Q: The target is single-stranded DNA-specific exonuclease from Gammaproteobacteria, possibly just one domain of it: MLARGGQMFPEPLFDGHFRLLQQRLVGERHLKVMVEPVGGGPLLDGIAFNVDTALWPDNGVREVQLAYKLDINEFRGNRSLQIIIDNIWPI

The starting binder is a nanobody, numbered sequentially along its chain: QVQLQESGGGLVQAGGSLRLSCAASGNSISNYDMGWYRQAPGKEREFVAAILISGYANYADSVKGRFTISRDNAKNTVYLQMNSLKPEDTAVYYCASIDDDYWGQGTQVTVSS

Predicted complex (target, then binder):
Amino acid sequence: MLARGGQMFPEPLFDGHFRLLQQRLVGERHLKVMVEPVGGGPLLDGIAFNVDTALWPDNGVREVQLAYKLDINEFRGNRSLQIIIDNIWPI
Amino acid sequence: QVQLQESGGGLVQAGGSLRLSCAASGNSISNYDMGWYRQAPGKEREFVAAILISGYANYADSVKGRFTISRDNAKNTVYLQMNSLKPEDTAVYYCASIDDDYWGQGTQVTVSS
């Protein structure tokens, strides 16, 4: 939540089409991914919490549509980015 | 490379509060995404809360609004503040590093009606 002048702004929710380059389960039921935006851009790490483990991981899936938020970590002047995946659909 | 030890469990009345601690040794928790899980008798272990290296927190729907995960990297400790406890929250609670599968031994929480 972003706050300004006594009002709260929700975190932006993005969506996009990605190549799914890597996927693995972590913490029993979270899906860690590495994705590449279709049409260009940097590789992104991501995590989808509490996925349906009957459906994921799926090594036959090569592309996905994602609904996601940005998670920016700043440490000693360095910024890193990963995505927090709210929804994932195979294409 | 990291050892985890939970504490703070016990018996509490419904509507009460407890704070669980997860003390880490062997390496700094600043390098790990951390989580809390729980297992009631006869049930599968379930996700409760996670806190990423960035400080981003995620919660299971059943605890959202009542539980808060936090970390104190200087004390090498993860916390779970549990408010408005219900009998359904009765379980053994485990601390874990998410990516590397380091697990604590668990601490019992019992909520009586």
């Amino acid at each position: 939540m972003l706050a300004r002048g006594g009002q709260m702004f929700p975190e932006p929710l993005f969506d996009g089409h990605f190549r799914l380059l890597q996927q693995r389960l972590v913490g029993e039921r979270h899906l860690k991914v590495m994705v590449e935006p279709v049409g260009g851009g940097p590789l992104l790490d991501g995590i989808a919490f509490n996925v349906d483990t009957a459906l994921w991981p799926d090594n036959g899936v090569r592309e996905v549509q994602l609904a996601y938020k940005l998670d920016i970590n700043e440490f000693r002047g360095n910024r890193s980015l990963q995505i927090i995946i709210d929804n994932i659909w195979p294409i | 490379q990291v050892q985890l030890q939970e504490s703070g469990g016990g018996l509490v009345q419904a509507g009460g509060s407890l704070r669980l601690s997860c003390a880490a040794s062997g390496n700094s928790i600043s390098n790990y995404d951390m989580g809390w899980y729980r297992q009631a008798p006869g049930k599968e272990r379930e996700f409760v809360a996670a806190i990423l290296i960035s400080g981003y927190a995620n919660y299971a729907d059943s605890v959202k609004g009542r539980f808060t995960i936090s970390r104190d990297n200087a004390k090498n400790t993860v916390y779970l503040q549990m408010n408005s406890l219900k009998p359904e929250d009765t379980a053994v609670y485990y601390c874990a590093s998410i990516d590397d599968d380091y697990w604590g031994q668990g601490t019992q929480v019992t909520v009586s009606s």

A: All structures and binding effects discussed here are computed predictions, not measurements.

Q: The first trial is Tyr56→His in the binder's CDR2 loop, where tyrosine rests against target Phe49 and Ile84. Does it strengthen predicted binding?

A: No, predicted binding stays about the same. Histidine keeps Ile84 but loses Phe49, suggesting that this particular contact is dispensable. The starting design remains the template, meaning the best design so far, on which each substitution is made and against which it is judged.

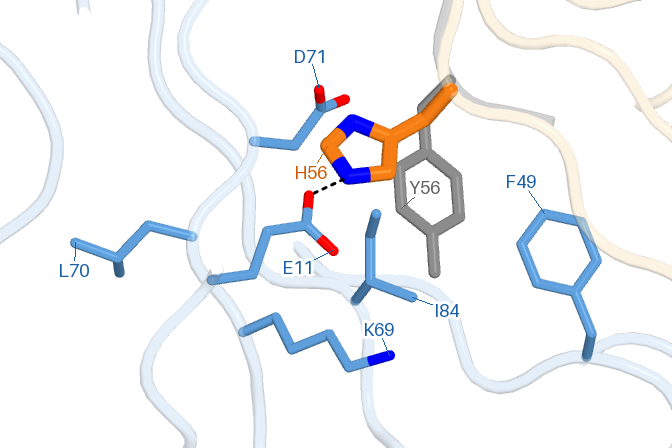
Tyr56→His is shown with the old side chain gray, the new one orange, and target residues, including Phe49 and Ile84, blue. Only one of the repeated predictions is pictured each time, with dashes for its possible hydrogen bonds; the description keeps to bonds found in a majority of the models.

Q: Ser54 in CDR2 hydrogen-bonds to target Asp71 and lies against target Asn73. Should Ser54→Gln be considered a gain-of-binding substitution?

A: No, the prediction is a large loss. Glutamine only grazes target Asp71, Asn73 and Gln82, and the hydrogen bond disappears. Although binder Leu52 picks up target Ile47, the longer side chain probably fits poorly here.

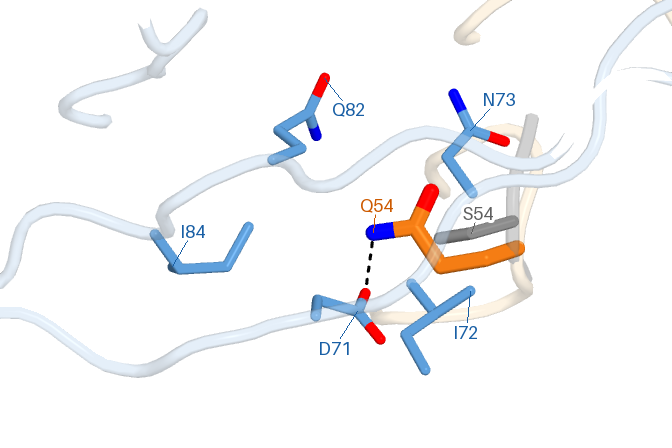
Ser54→Gln is shown beside target Asp71, Asn73 and Gln82.

Q: Asp33 in CDR1 forms a salt bridge with target Lys32. Is Asp33→Glu bad news for binding?

A: Neither good nor bad, as modelled. Glutamate trades the salt bridge for a hydrogen bond to target Gln82. Meanwhile, binder Leu52 gains target Ile84 and binder Ser54 loses target Asn73, so the changes may cancel out.

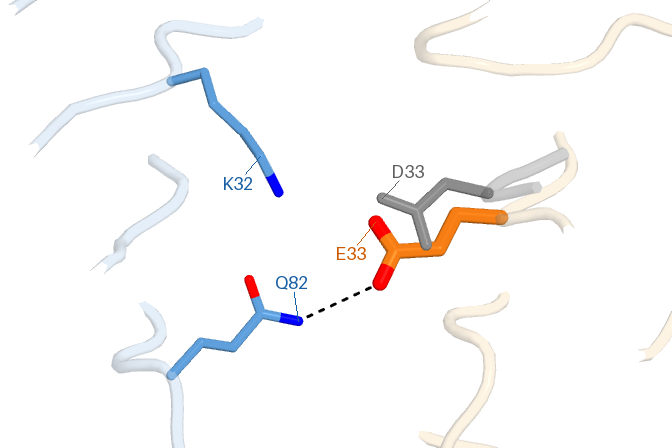
Asp33→Glu appears with target Lys32 and Gln82.

Q: Asp99 in CDR3 makes salt bridges to target Arg24 and Lys32. What is the verdict on Asp99→Ile: tighter, looser or the same?

A: About the same, by prediction. Isoleucine leans on target Val26 and Lys32, and binder Glu44 forms a salt bridge with target Arg29. These contacts plausibly make up for the lost charge pairs.

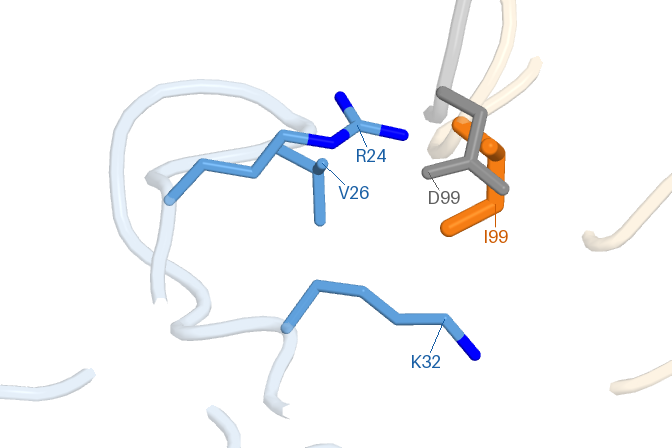
Asp99→Ile is drawn near target Arg24, Val26 and Lys32.

Q: Its neighbour Ile98 sits against target Val26, and its backbone hydrogen-bonds to that of target Gly27. Suppose I claim that Ile98→Asn binds better than the template. Agree or disagree?

A: Disagree; it is predicted to bind far worse. No reliable placement of the binder emerges, so new contacts cannot be described. A polar amide is presumably a poor replacement for hydrophobic cover over target Val26.

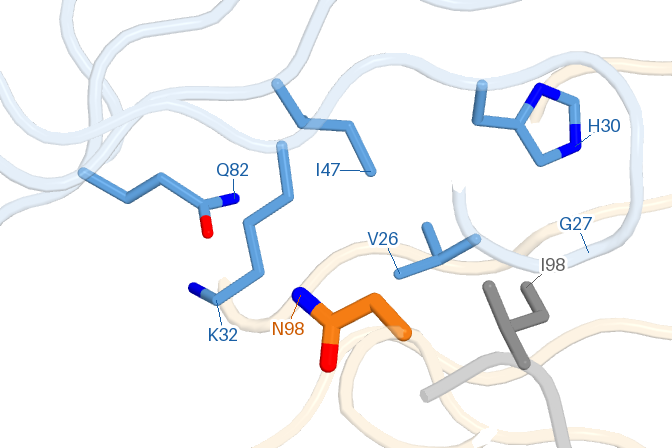
Ile98→Asn is shown with target Val26, Gly27 and His30.

Q: Leu52 in CDR2 contacts target Phe49. Does Leu52→Ile strengthen binding?

A: No, computed binding is essentially unchanged. Isoleucine meets the same ring, and its similar size and hydrophobicity probably let it do the same job.

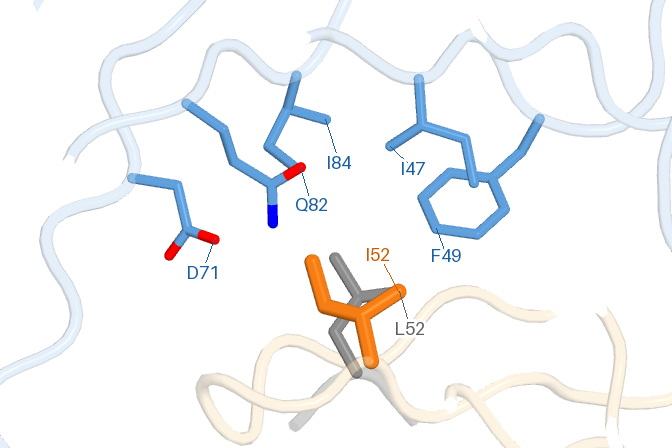
Leu52→Ile appears among target Ile47, Phe49 and Ile84.

Q: Leu52→Gly removes the side chain that meets target Phe49 altogether. Does that count as a gain of binding?

A: No, the predicted effect is neutral. Glycine hardly reaches target Phe49 or Asp71, and the binder shifts. Its Ser30 now engages target Asn73 and Phe75, and its Asn31 hydrogen-bonds to target Ser80. Those CDR1 gains may offset the losses, which include binder Ser54's contact with target Asn73 and binder Asp99's bridge to target Arg24.

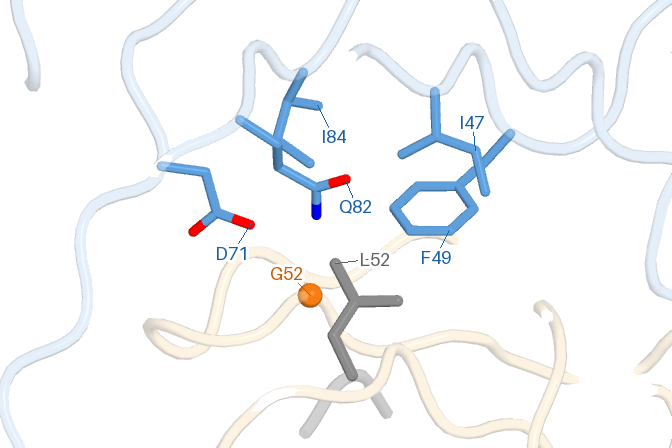
Leu52→Gly is drawn with target Phe49, Asp71 and Ile84.

Q: Asp100 in CDR3 has no persistent contact with the target. Is Asp100→Glu bad news?

A: Neither good nor bad for predicted binding. Glutamate finds no lasting partner either, as one might expect when a residue away from the interface keeps its charge.

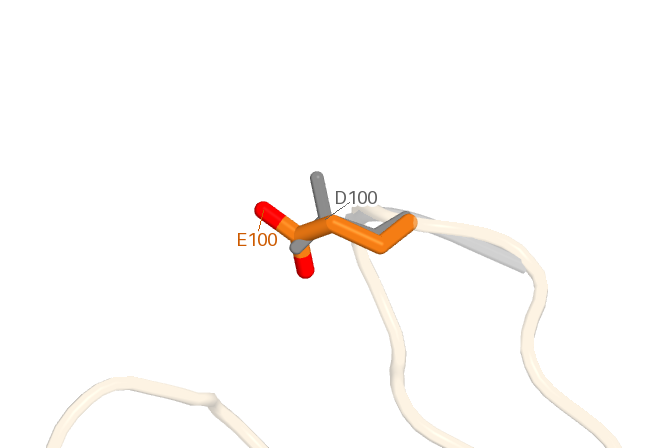
Asp100→Glu is shown with no target residue near enough to draw.

Q: Ser54→Ile replaces the binder serine that bonds to target Asp71 and touches target Asn73. Tighter, looser or the same?

A: Far looser, according to the prediction, with no trustworthy binding arrangement. Isoleucine adds bulk and lacks the hydroxyl. Together with the glutamine result, this suggests that the position has little room.

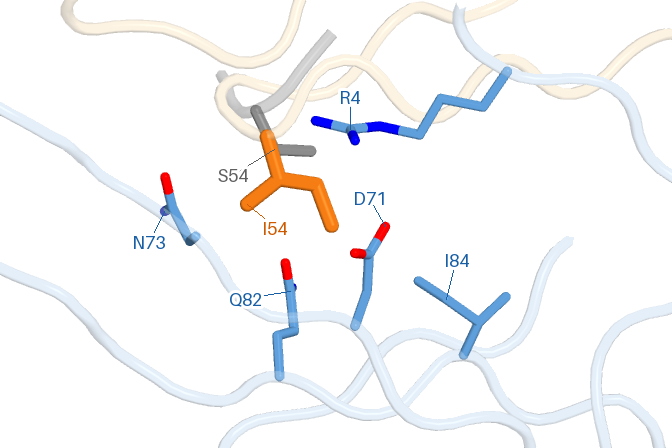
Ser54→Ile appears near target Arg4, Asp71 and Asn73.

Q: Asn58 in CDR2 lies against target Phe49. The claim is that Asn58→Gly makes a better binder. Do you agree?

A: I disagree; it is expected to bind worse. Glycine makes no sustained target contact, so the likely cost is lost cover over Phe49, perhaps along with a floppier backbone.

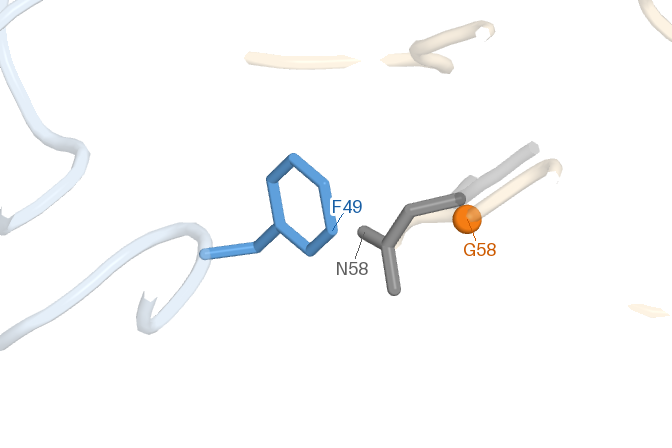
Asn58→Gly is shown beside target Phe49.

Q: Ile53 in CDR2 only brushes target Asn73. Does Ile53→Pro strengthen binding?

A: Yes, it strengthens predicted binding, and Pro53 enters the template. Proline also just brushes that residue, so contacts do not explain the gain. Its ring restricts the backbone and may hold the loop in a suitable shape.

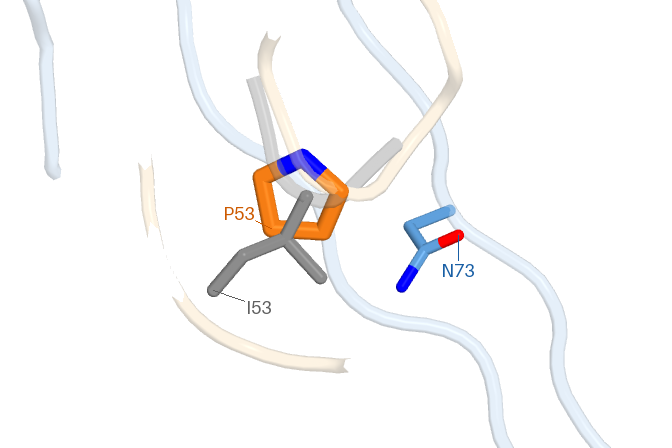
Ile53→Pro is drawn next to target Asn73.

Q: On this template, binder Tyr56 still touches target Phe49 and Ile84. Should Tyr56→Glu be considered a gain-of-binding substitution?

A: No, it is predicted to lose binding. Glutamate retains Ile84 but gives up Phe49 and brings a negative charge close to target Glu11 and Asp71. Since histidine loses Phe49 without penalty, repulsion is the likelier cause.

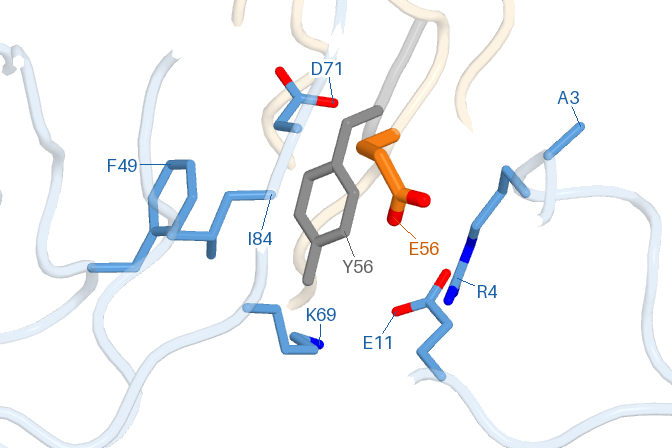
Tyr56→Glu appears with target Glu11, Phe49, Asp71 and Ile84.

Q: Ser54→Gly removes the side chain from the binder residue that bonds to target Asp71 and rests on target Asn73. Is that bad news?

A: No, it is good news for predicted binding, and Gly54 joins Pro53 in the template. Glycine bonds to Asp71 through its backbone. Binder Ser30 and Asn31 gain hydrogen bonds to target Asn73, and Ser30 meets target Phe75, although binder Phe47 and Trp103 lose target Asn50 and Glu28, respectively. Removing the side chain probably lets CDR1 and CDR2 settle closer to this target strand.

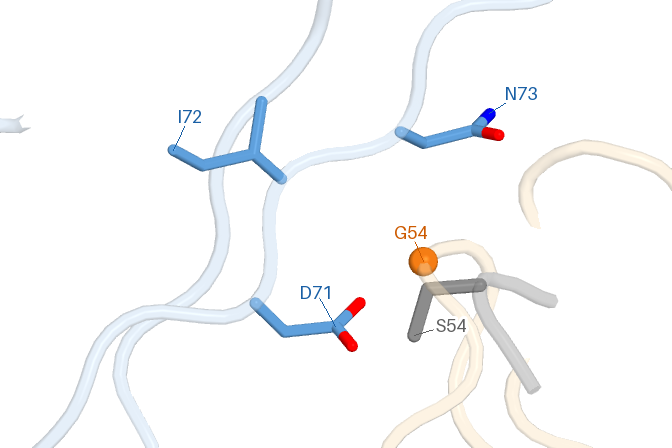
Ser54→Gly is shown alongside target Asp71, Ile72 and Asn73.

Q: Binder Tyr56 now touches target Phe49, Asp71 and Ile84, with a backbone hydrogen bond to Asp71. What is the verdict on Tyr56→His in this setting?

A: About the same computed binding, so tyrosine stays. Histidine loses Phe49, keeps the other contacts and adds side-chain hydrogen bonds to target Glu11 and Asp71, while binder Asn58 bonds to target Asn50. Polar gains seem to balance the lost aromatic contact.

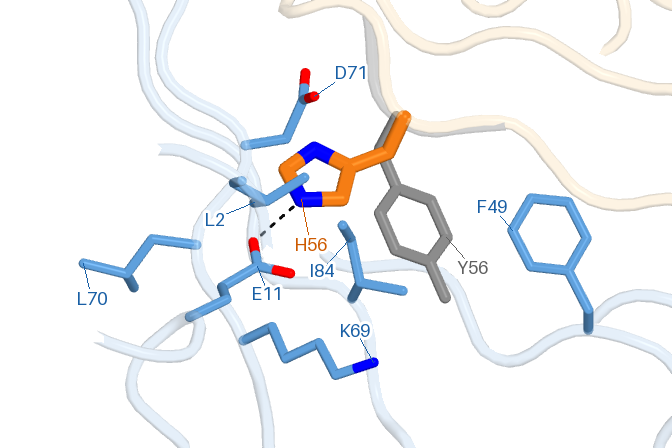
Tyr56→His is drawn among target Glu11, Phe49, Asp71 and Ile84.

Q: Binder Gly54 holds target Asp71 through its backbone. Suppose I claim that Gly54→Asn improves on the template. Agree or disagree?

A: Disagree; modelled binding is much worse. Asparagine hydrogen-bonds to target Asp71 and the backbone of Ile72, and binder Asn31 and Trp103 gain some packing. However, the CDR1 bonds to target Asn73 vanish, as does binder Ser30's contact with target Phe75. Even a side chain with good bonding partners appears to obstruct the close fit.

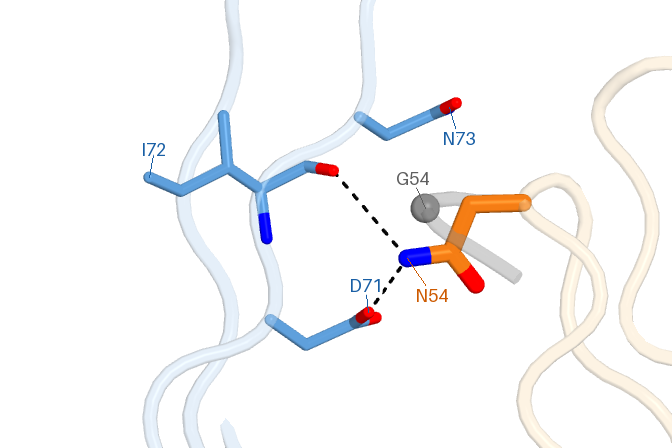
Gly54→Asn appears beside target Asp71, Ile72 and Asn73.

Q: In the current template, binder Pro53 rests against target Asn73. Does Pro53→Val strengthen binding?

A: No, predicted binding gets much weaker. Valine has no stable target contact, and CDR1 loses its bonds to target Asn73 and Ser30's packing against target Phe75, though binder Phe47 and Trp103 regain their earlier contacts. With both valine and isoleucine trailing proline, loop shape is a plausible explanation.

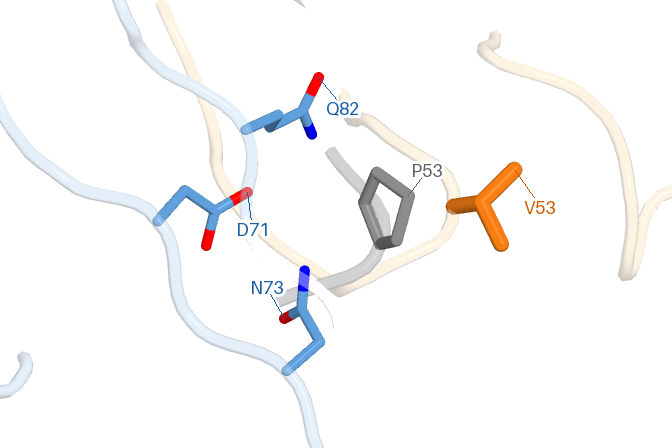
Pro53→Val is shown with target Asp71, Asn73 and Gln82.

Q: Gly54→Val puts a branched side chain where the binder's backbone bonds to target Asp71. Is this a gain of binding?

A: No, it is a large predicted loss, and the binder's position on the target becomes uncertain. Glutamine, isoleucine, asparagine and valine all fare badly here despite their differing polarity. That points to size, or to a backbone shape that glycine adopts more easily.

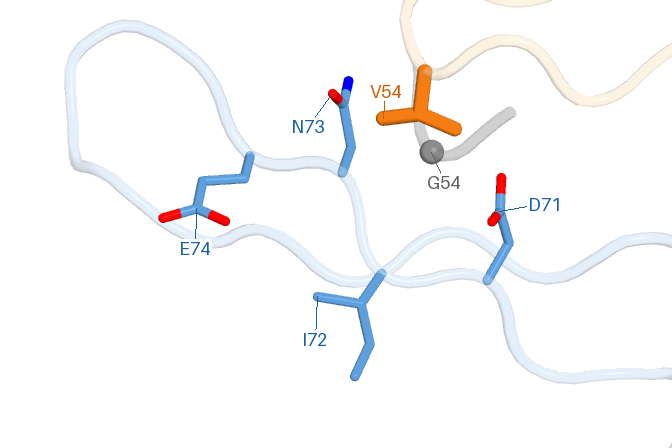
Gly54→Val is drawn near target Asp71, Ile72, Asn73 and Glu74.

Q: Binder Leu52 now nestles among target Ile47, Phe49, Asp71, Gln82 and Ile84. Is Leu52→Asn bad news?

A: Yes, very bad news for predicted binding. Asparagine hydrogen-bonds to Asp71 and Gln82 and keeps Ile84, but leaves Ile47 and Phe49. Despite some new packing elsewhere, binder Asp33 loses its bond to target Gln82, and binder Ser30 and Asn31 lose theirs to target Asn73. Since glycine is tolerated on the starting design, disruption of these neighbouring bonds may matter more than lost hydrophobic bulk.

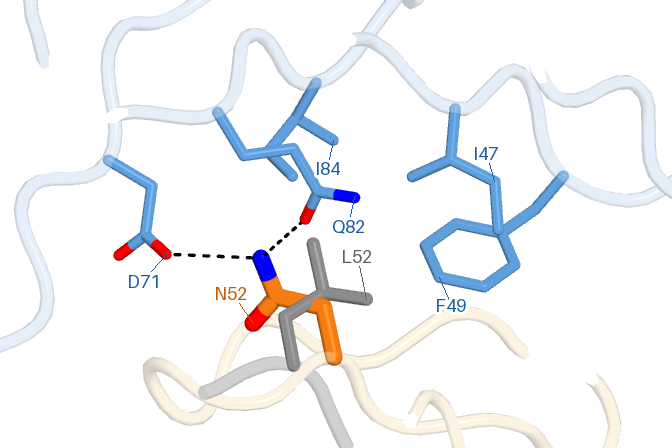
Leu52→Asn appears among target Phe49, Asp71, Gln82 and Ile84.

Q: Leu52→Ser changes the same binder leucine, with its contacts to target Ile47, Phe49, Asp71, Gln82 and Ile84. Tighter, looser or the same?

A: Tighter, as predicted, and Ser52 enters the template. Serine keeps Phe49 and hydrogen-bonds to Asp71. Binder Asp33 now lies against target Ile47 and Phe49, albeit near the like charge of Asp71. Binder Gly55 and Tyr56 lose backbone bonds to Asp71, and Tyr56 leaves Phe49. Unlike asparagine, serine seems small enough to supply a hydrogen bond without dislodging CDR1.

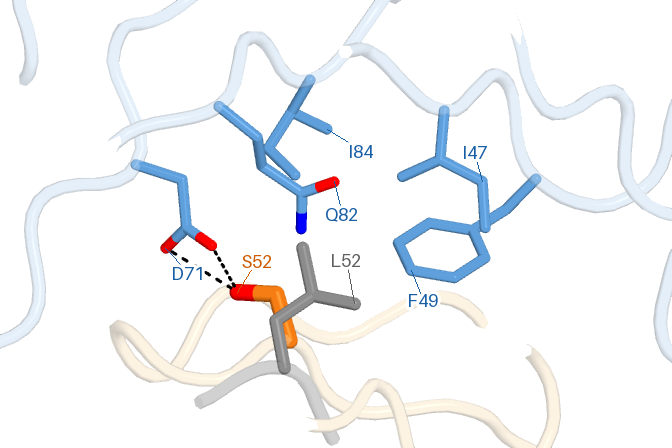
Leu52→Ser is shown with target Ile47, Phe49 and Asp71.

Q: Which design is best overall?

A: The one combining Leu52→Ser, Ile53→Pro and Ser54→Gly. It is predicted to bind far better than the starting design, and its interface is modelled with confidence.

Its sequence is: QVQLQESGGGLVQAGGSLRLSCAASGNSISNYDMGWYRQAPGKEREFVAAISPGGYANYADSVKGRFTISRDNAKNTVYLQMNSLKPEDTAVYYCASIDDDYWGQGTQVTVSS

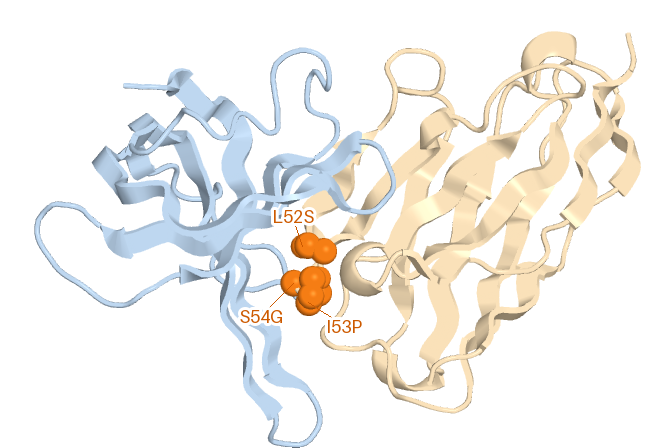
The whole final complex is shown with the target pale blue, the binder pale orange, and the side chains that differ from the start as orange spheres.

Q: What does this target want from a binder?

A: The predictions favor a compact CDR2 against the target strand carrying Asp71 and Asn73. In the binder, that means a small hydrogen-bonding serine at 52, proline at 53 and glycine at 54. This apparently lets binder Ser30 and Asn31 engage target Asn73, Phe75 and Ser80.

They also favor covering the target's hydrophobic side chains: Val26 with a nonpolar residue such as binder Ile98, Phe49 with binder Asn58 and its neighbours, and Ile84 with tyrosine or histidine at binder position 56. The binder's framework residues Tyr37, Arg45, Phe47 and Trp103 meet the target stretch from Gly27 to His30, though no trial tests them. Binder Asp33 and Asp99 pair with target Lys32, but each tolerates the replacement tried on the starting design.

The binder changes to avoid, by these predictions, are anything larger than serine at 54, valine in place of Pro53, asparagine at 52 or 98, removal of the side chain at 58, and a negative charge at 56 beside target Glu11 and Asp71. A new hydrogen bond seems worthwhile only when the neighbouring loops keep their fit.